Fitting a nanobody to a helical Brevibacillus protein

The surface this nanobody covers is built from helices. It has a hydrophobic patch of valines, isoleucines and a phenylalanine, with glutamates and arginines around it. It belongs to a helix-turn-helix conjugative transposon-like domain-containing protein from Brevibacillus, and the sequence here may be just one domain of that protein.

Target: MSLLTLVKRAQNNDESAMVEIIERFEPKIRKSLRFTDISVREDIHQEIVFRMIKAVKSYRLANESNRLIDREPL

Starting nanobody: QVQLVESGGGSVQAGGSLRLSCAASGYLYKFRPIAWFRQAPGKGDERVAVILVGASVTNYADSVKGRFTISQDNAKNTVYLQMNSLKPEDTALYYCASTTLRSWGEPYDNWGQGTQVTVSS

Predicted structure:
Amino acid sequence: MSLLTLVKRAQNNDESAMVEIIERFEPKIRKSLRFTDISVREDIHQEIVFRMIKAVKSYRLANESNRLIDREPL
Amino acid sequence: QVQLVESGGGSVQAGGSLRLSCAASGYLYKFRPIAWFRQAPGKGDERVAVILVGASVTNYADSVKGRFTISQDNAKNTVYLQMNSLKPEDTALYYCASTTLRSWGEPYDNWGQGTQVTVSS
């Protein structure tokens, strides 16, 4: 199932979709912490996941125009 | 490092129920995924259920939806798998898995040893 489909489902209160997104990103989250002091990694991991949940819920799809503005290169 | 120990396996007739426990040796941090997997003889691993700790949100494999429920008890650092309406094809070694913050190649890198579930027809 595509990431975009999962994001749409999560925005419609499908908790299973949110869990799958977080699960898929766990290796990337952990990799981002690999140079962080082990003593604070747990706290930072929690913050990253919290912010990821917020980002998923606020991600704007290009409704009605069928464009995915947030998918364009920055 | 948190160790995971499964319990509650056993033998049951089809249609029966079992409740598995995954006890953690330490604190289960919020927003970490904890999953139950199973390995049937001659088959690969199947992710059966996932919960995000502290968020009470879950995901299930299609093969167990409506029959299995994952839950947690934060005060006991324990995750449960309630298995109802068991079928012979549910026979497997069931084990729980989590993440550590010390590796990053796989979604799950911290595994229990498992508990056997056998469902007779």

Residues are numbered sequentially along each chain, with no antibody numbering scheme. Every structure and outcome here is computed: a prediction decides each verdict, and nothing is measured at the bench. Each step makes one or more mutations in the incumbent, the best nanobody so far, and is compared with it.

1. Problem: What does F31→I do in the nanobody's CDR1? Solution: It comes out behind in the prediction. The phenylalanine lies against the target's Q46, V49, F50 and I53, whereas the isoleucine variant cannot be placed reliably. Isoleucine is also hydrophobic, so this patch may need the reach and flat shape of the ring.

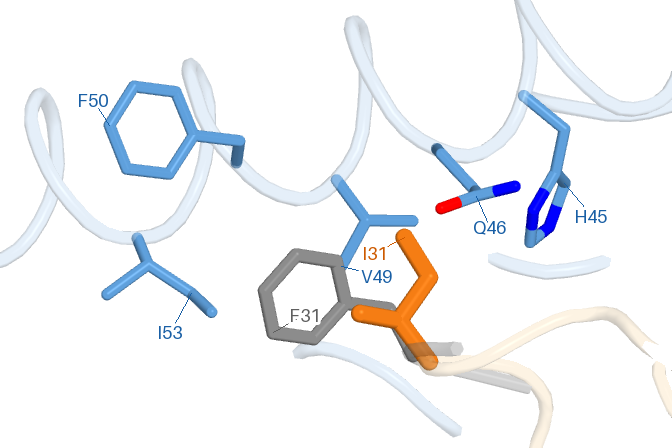
F31→I laid onto the earlier pose near target H45, Q46, V49, F50 and I53, with the old side chain gray, the new one orange and the target's residues blue. Only one of the repeated predictions is pictured each time, with dashes for its possible hydrogen bonds; the text counts only contacts that most of the models share.

2. Problem: How does L101→R fare in CDR3? Solution: The variant falls behind. The leucine nestles among the target's R30, R41, E42 and H45, and its backbone hydrogen-bonds to R41. With arginine, the binding position becomes uncertain. Although E42 offers an opposite charge, the target's nearby arginines plausibly repel another.

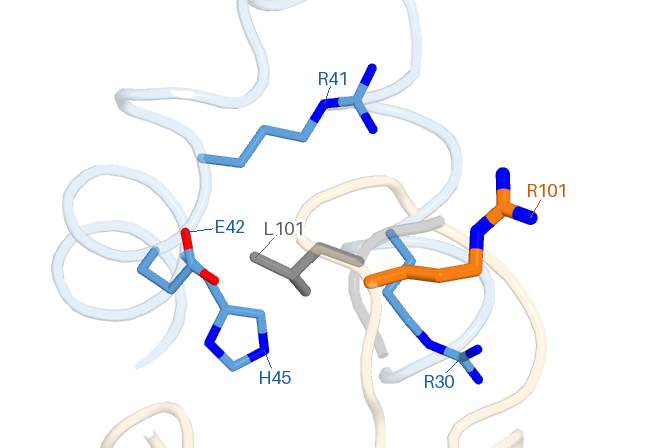
L101→R laid onto the earlier pose, with target R30, R41, E42 and H45.

3. Problem: What happens with P107→V, further along CDR3? Solution: The prediction puts it behind. The proline rests against the target's P27, and the valine variant has no dependable placement. Valine is similar in size but lacks the ring that restrains the backbone, which may matter to the loop's shape.

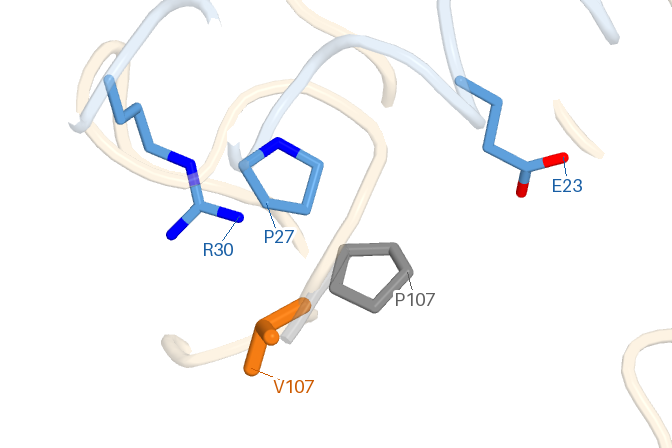
P107→V laid onto the earlier pose, with target E23, P27 and R30.

4. Problem: What is the effect of V50→L in CDR2? Solution: The incumbent stays ahead. The valine touches the target's V19 and E23, while the leucine version yields no trustworthy arrangement. The mutation adds a carbon and moves the branch point, so the space may suit only a compact side chain.

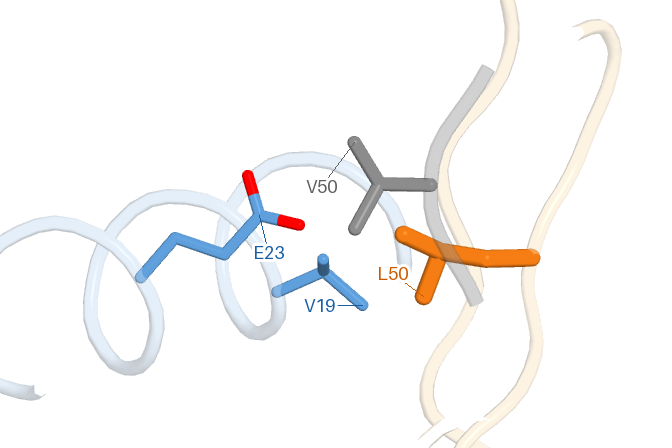
V50→L, with target V19 and E23.

5. Problem: How does S103→Y in CDR3 compare? Solution: It trails the incumbent. The serine hydrogen-bonds to the target's R30 through its backbone, and the tyrosine variant cannot be positioned with confidence. Tyrosine has the same backbone atoms, so its bulk may disturb the loop, though the contacts do not settle this.

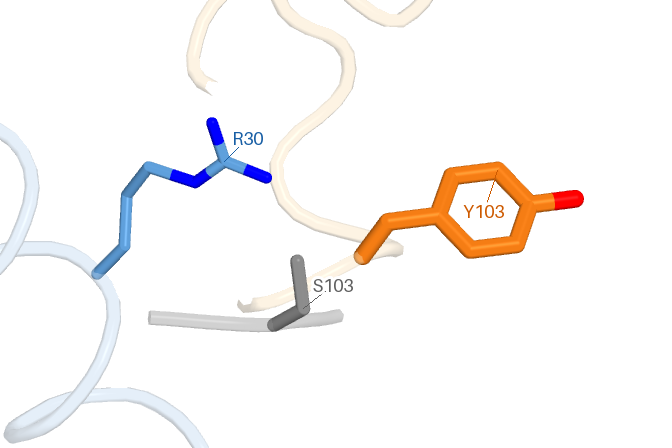
S103→Y, with target R30.

6. Problem: What do F31→N, P33→K and L52→W do together across CDR1 and CDR2? Solution: The combination comes out behind. In the incumbent, F31 covers the target's patch around V49 and F50, P33 meets its E26, and L52 meets its V19 and I22. The variant's placement is unreliable. Losing a ring, adding a charge and adding bulk could each be responsible, and this step cannot separate them.

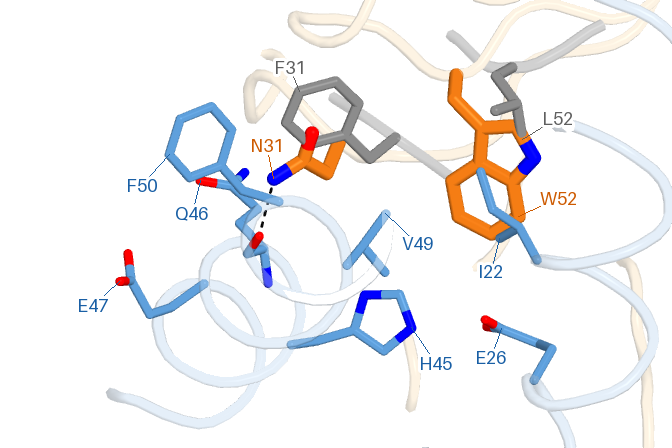
F31→N and L52→W, with target I22, E26, H45, Q46, E47, V49 and F50.

7. Problem: Where does P107→A leave the design? Solution: It lands behind in the prediction. The proline's contact with the target's P27 gives way to an uncertain complex. Since alanine is small, crowding is an unlikely explanation, and the loss of the proline ring would account for both this result and the valine one.

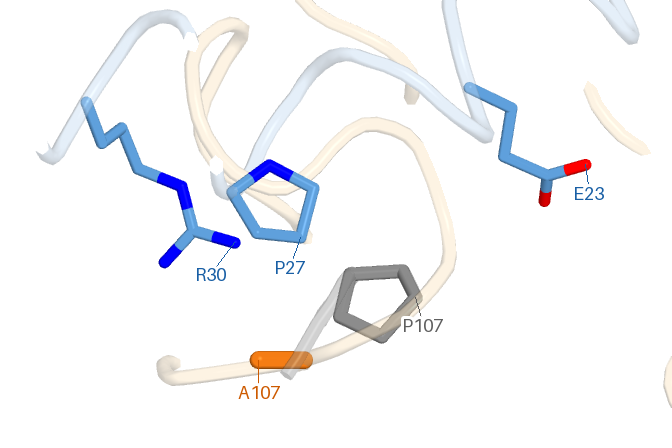
P107→A laid onto the earlier pose, with target E23, P27 and R30.

8. Problem: What comes of Y108→L in CDR3? Solution: This variant finishes behind the incumbent. The tyrosine both leans against the target's E23 and hydrogen-bonds to it, whereas no reliable complex emerges with leucine. A shorter side chain with no hydroxyl is probably a poorer partner for a glutamate.

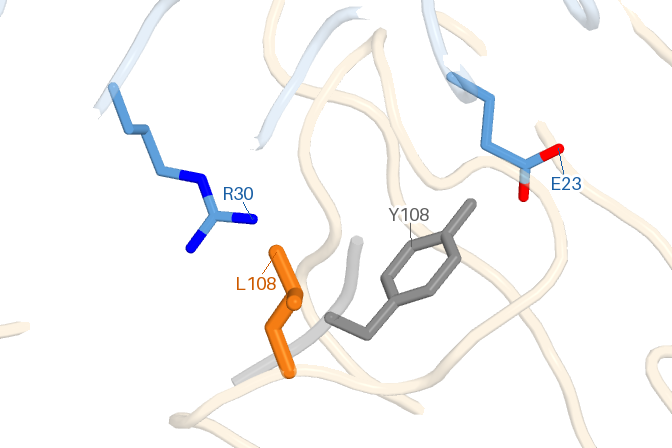
Y108→L laid onto the earlier pose, with target E23 and R30.

9. Problem: How do F31→W, T58→D and D109→E perform, one in each CDR? Solution: Together they come out behind. The incumbent has F31 on the target's hydrophobic patch, a backbone hydrogen bond from T58 to target S16, and a salt bridge from D109 to target R30. None can be assessed in the variant, whose position is uncertain. The larger ring, new charge or longer acid might be at fault, but none is isolated.

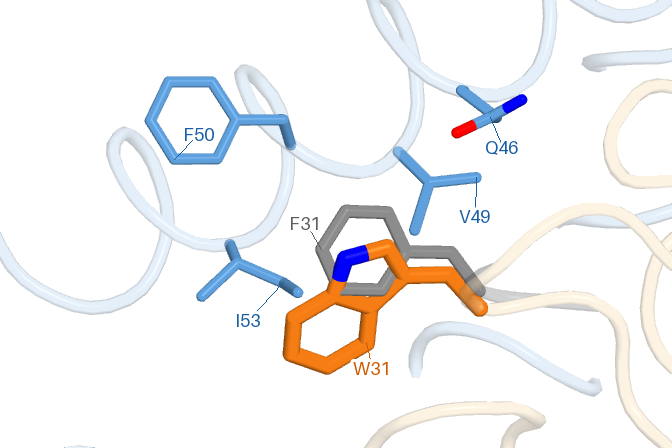
F31→W laid onto the earlier pose, with target Q46, V49, F50 and I53.

10. Problem: What does Y29→S do in CDR1? Solution: It comes out far ahead in the prediction and becomes the incumbent. Serine touches the target's E42, just as tyrosine does. Elsewhere, the nanobody's N59 gains a hydrogen bond to the backbone of target S16, and its W104 reaches target P27. Removing the bulky ring may let the whole nanobody seat better, since the local contact alone does not explain the gain.

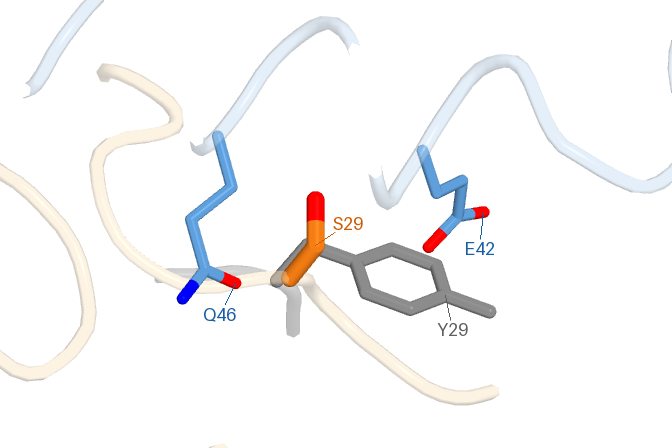
Y29→S, with target E42 and Q46.

11. Problem: With S29 in place, how does V50→N fare in CDR2? Solution: It falls far behind. In this incumbent the valine touches the target's V19, and with asparagine the predicted placement becomes doubtful. A polar amide is a poor match for that hydrocarbon surface. Taken with the leucine result, this suggests that both shape and hydrophobicity matter here.

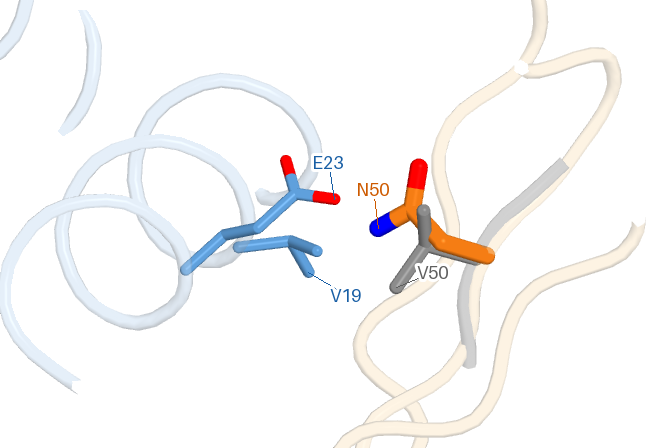
V50→N laid onto the earlier pose, with target V19 and E23.

12. Problem: What is the effect of V57→L, also in CDR2? Solution: The prediction puts it ahead, and it is carried forward. Valine touches the target's E15 and V19, while leucine keeps only E15. The longer side chain may fit this edge of the site more comfortably, but the contacts do not show why it helps.

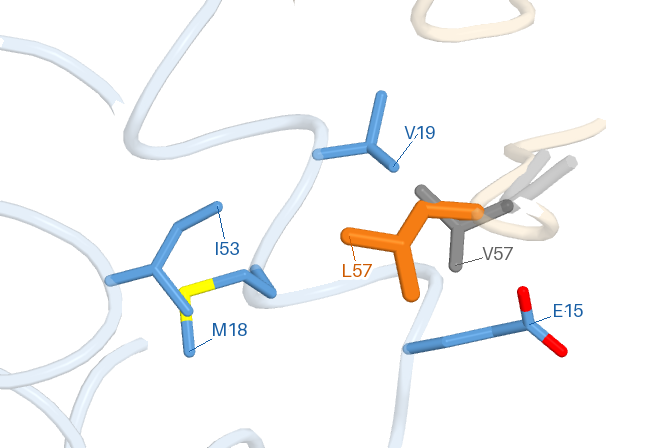
V57→L, with target E15, M18, V19 and I53.

13. Problem: How does T99→E in CDR3 compare? Solution: It comes out behind. Threonine touches the target's E26 and R30. Glutamate forms a salt bridge with R30 but also brings its negative charge close to E26. The nanobody's L57 gains contact with target M18, while its P33 loses E26, its V50 loses V19, and its T58 loses the backbone hydrogen bond to S16. Repulsion and the accompanying shifts seem to outweigh the new salt bridge.

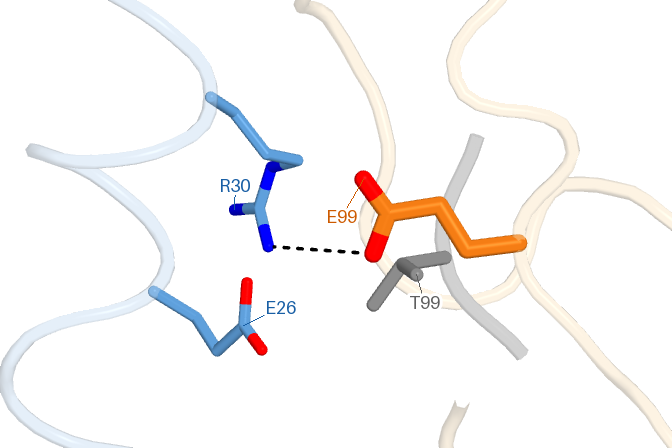
T99→E, with target E26 and R30.

14. Problem: What happens with P33→L, A55→P and S103→P, spread over the CDRs? Solution: The trio moves ahead in the prediction and forms the new incumbent. Position 33 trades the target's E26 for I22 and E23, and position 55 has no consistent target contact before or after. Position 103 gives up its backbone hydrogen bond to target R30 and rests against R34, while the backbones of nanobody T100 and R102 now bond to R30. The nanobody's L57 also gains target M18, though its K30 loses Q46, its R32 loses H45 and its L52 loses V19. New hydrophobic contact and stiffer loops could both help, but the credit belongs to the set.

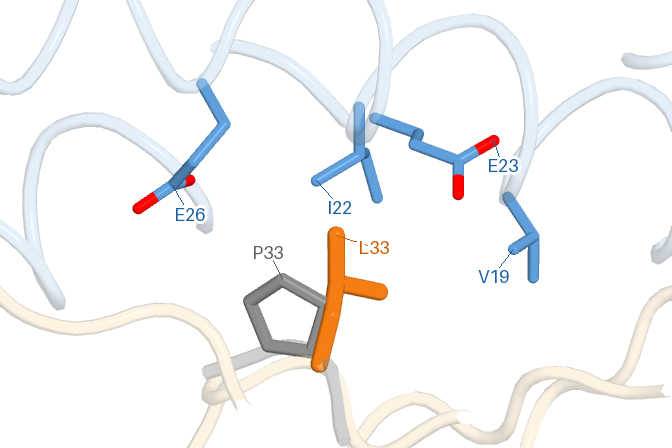
P33→L, with target V19, I22, E23 and E26.

15. Problem: What does L33→K do in CDR1? Solution: It slips behind the incumbent. Lysine exchanges leucine's contacts with the target's I22 and E23 for a salt bridge to E23. The nanobody's R32, L52 and P55 pick up target H45, V19 and I53, respectively. However, its F31 loses Q46, and its S29 loses both its contact and what is by now a hydrogen bond with E42. The charge pair apparently does not repay the lost hydrophobic contact and the changes along CDR1.

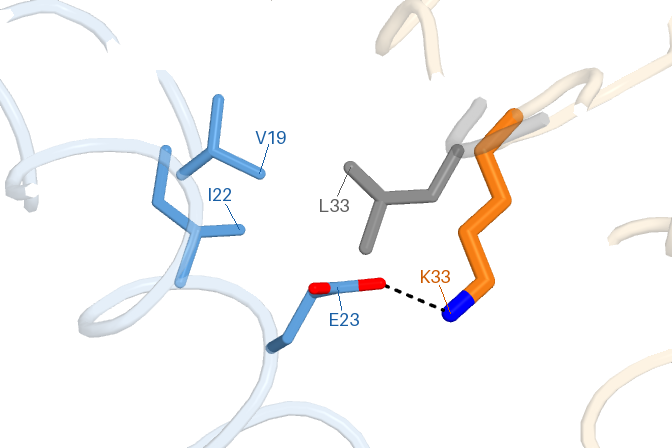
L33→K, with target V19, I22 and E23.

16. Problem: Where does S29→T in CDR1 leave things? Solution: The two come out about level, so the incumbent keeps its serine. Both side chains touch and hydrogen-bond to the target's E42. A small residue with a hydroxyl seems to be enough, with room for an extra methyl group.

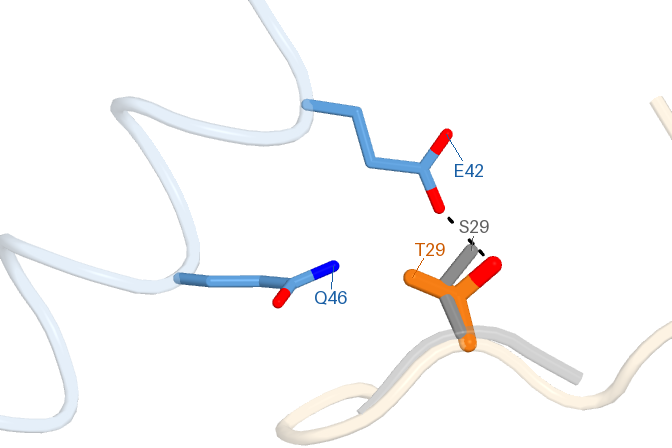
S29→T, with target E42 and Q46.

17. Problem: How does P107→S fare in CDR3? Solution: It ends up behind in the prediction. In this incumbent the proline rests against the target's P27 and bonds to R30 through its backbone, whereas serine only grazes them. The nanobody also loses R47's close fit against target E23, N59's hydrogen bond to the S16 backbone, and T100's backbone bond to R30. As with valine and alanine, the proline ring may be what holds the loop in position.

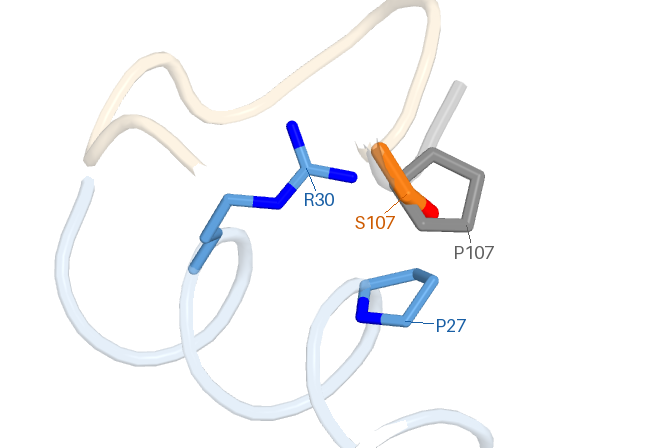
P107→S, with target P27 and R30.

The best design overall is the one from step 14. It carries Y29→S, P33→L, A55→P, V57→L and S103→P, comes out far ahead of the start in the prediction, and has a confidently modelled interface.

Final nanobody: QVQLVESGGGSVQAGGSLRLSCAASGYLSKFRLIAWFRQAPGKGDERVAVILVGPSLTNYADSVKGRFTISQDNAKNTVYLQMNSLKPEDTALYYCASTTLRPWGEPYDNWGQGTQVTVSS

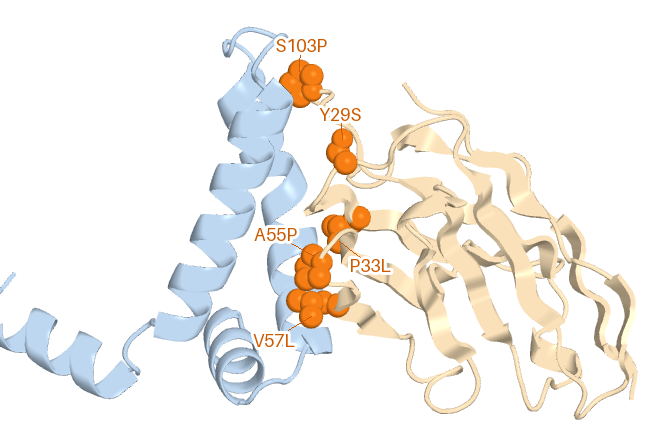
The whole final complex, with the target pale blue, the nanobody pale orange and the side chains that differ from the start as orange spheres.

So what does this target want from a binder? On its hydrophobic surface, the predictions favor nonpolar side chains of the right shape: the nanobody's F31 against target V49 and F50, a compact V50 against target V19, and leucines at 33 and 52 against target I22. They also favor leucine at 57, beside target E15 and M18, and at 101, among target R41, E42 and H45. At binder position 29, a small serine or threonine suits the target's E42.

In the modelled interface, the target's R30 anchors CDR3 through backbone hydrogen bonds and a salt bridge with binder D109, and the predictions consistently favor proline at 107 beside it. The target's E23 pairs with binder Y108 and the framework residue R47, its E42 with binder R32, and its S16 with binder T58 and N59. The prolines at 55 and 103 are supported only as part of a combination.

The predictions argue against tyrosine at binder positions 29 and 103, a longer or polar side chain at 50, and swapping the rings at 31 and 108 for aliphatic groups. They also disfavor added charges at 33, 99 and 101: on this surface, even a new salt bridge can leave a design behind.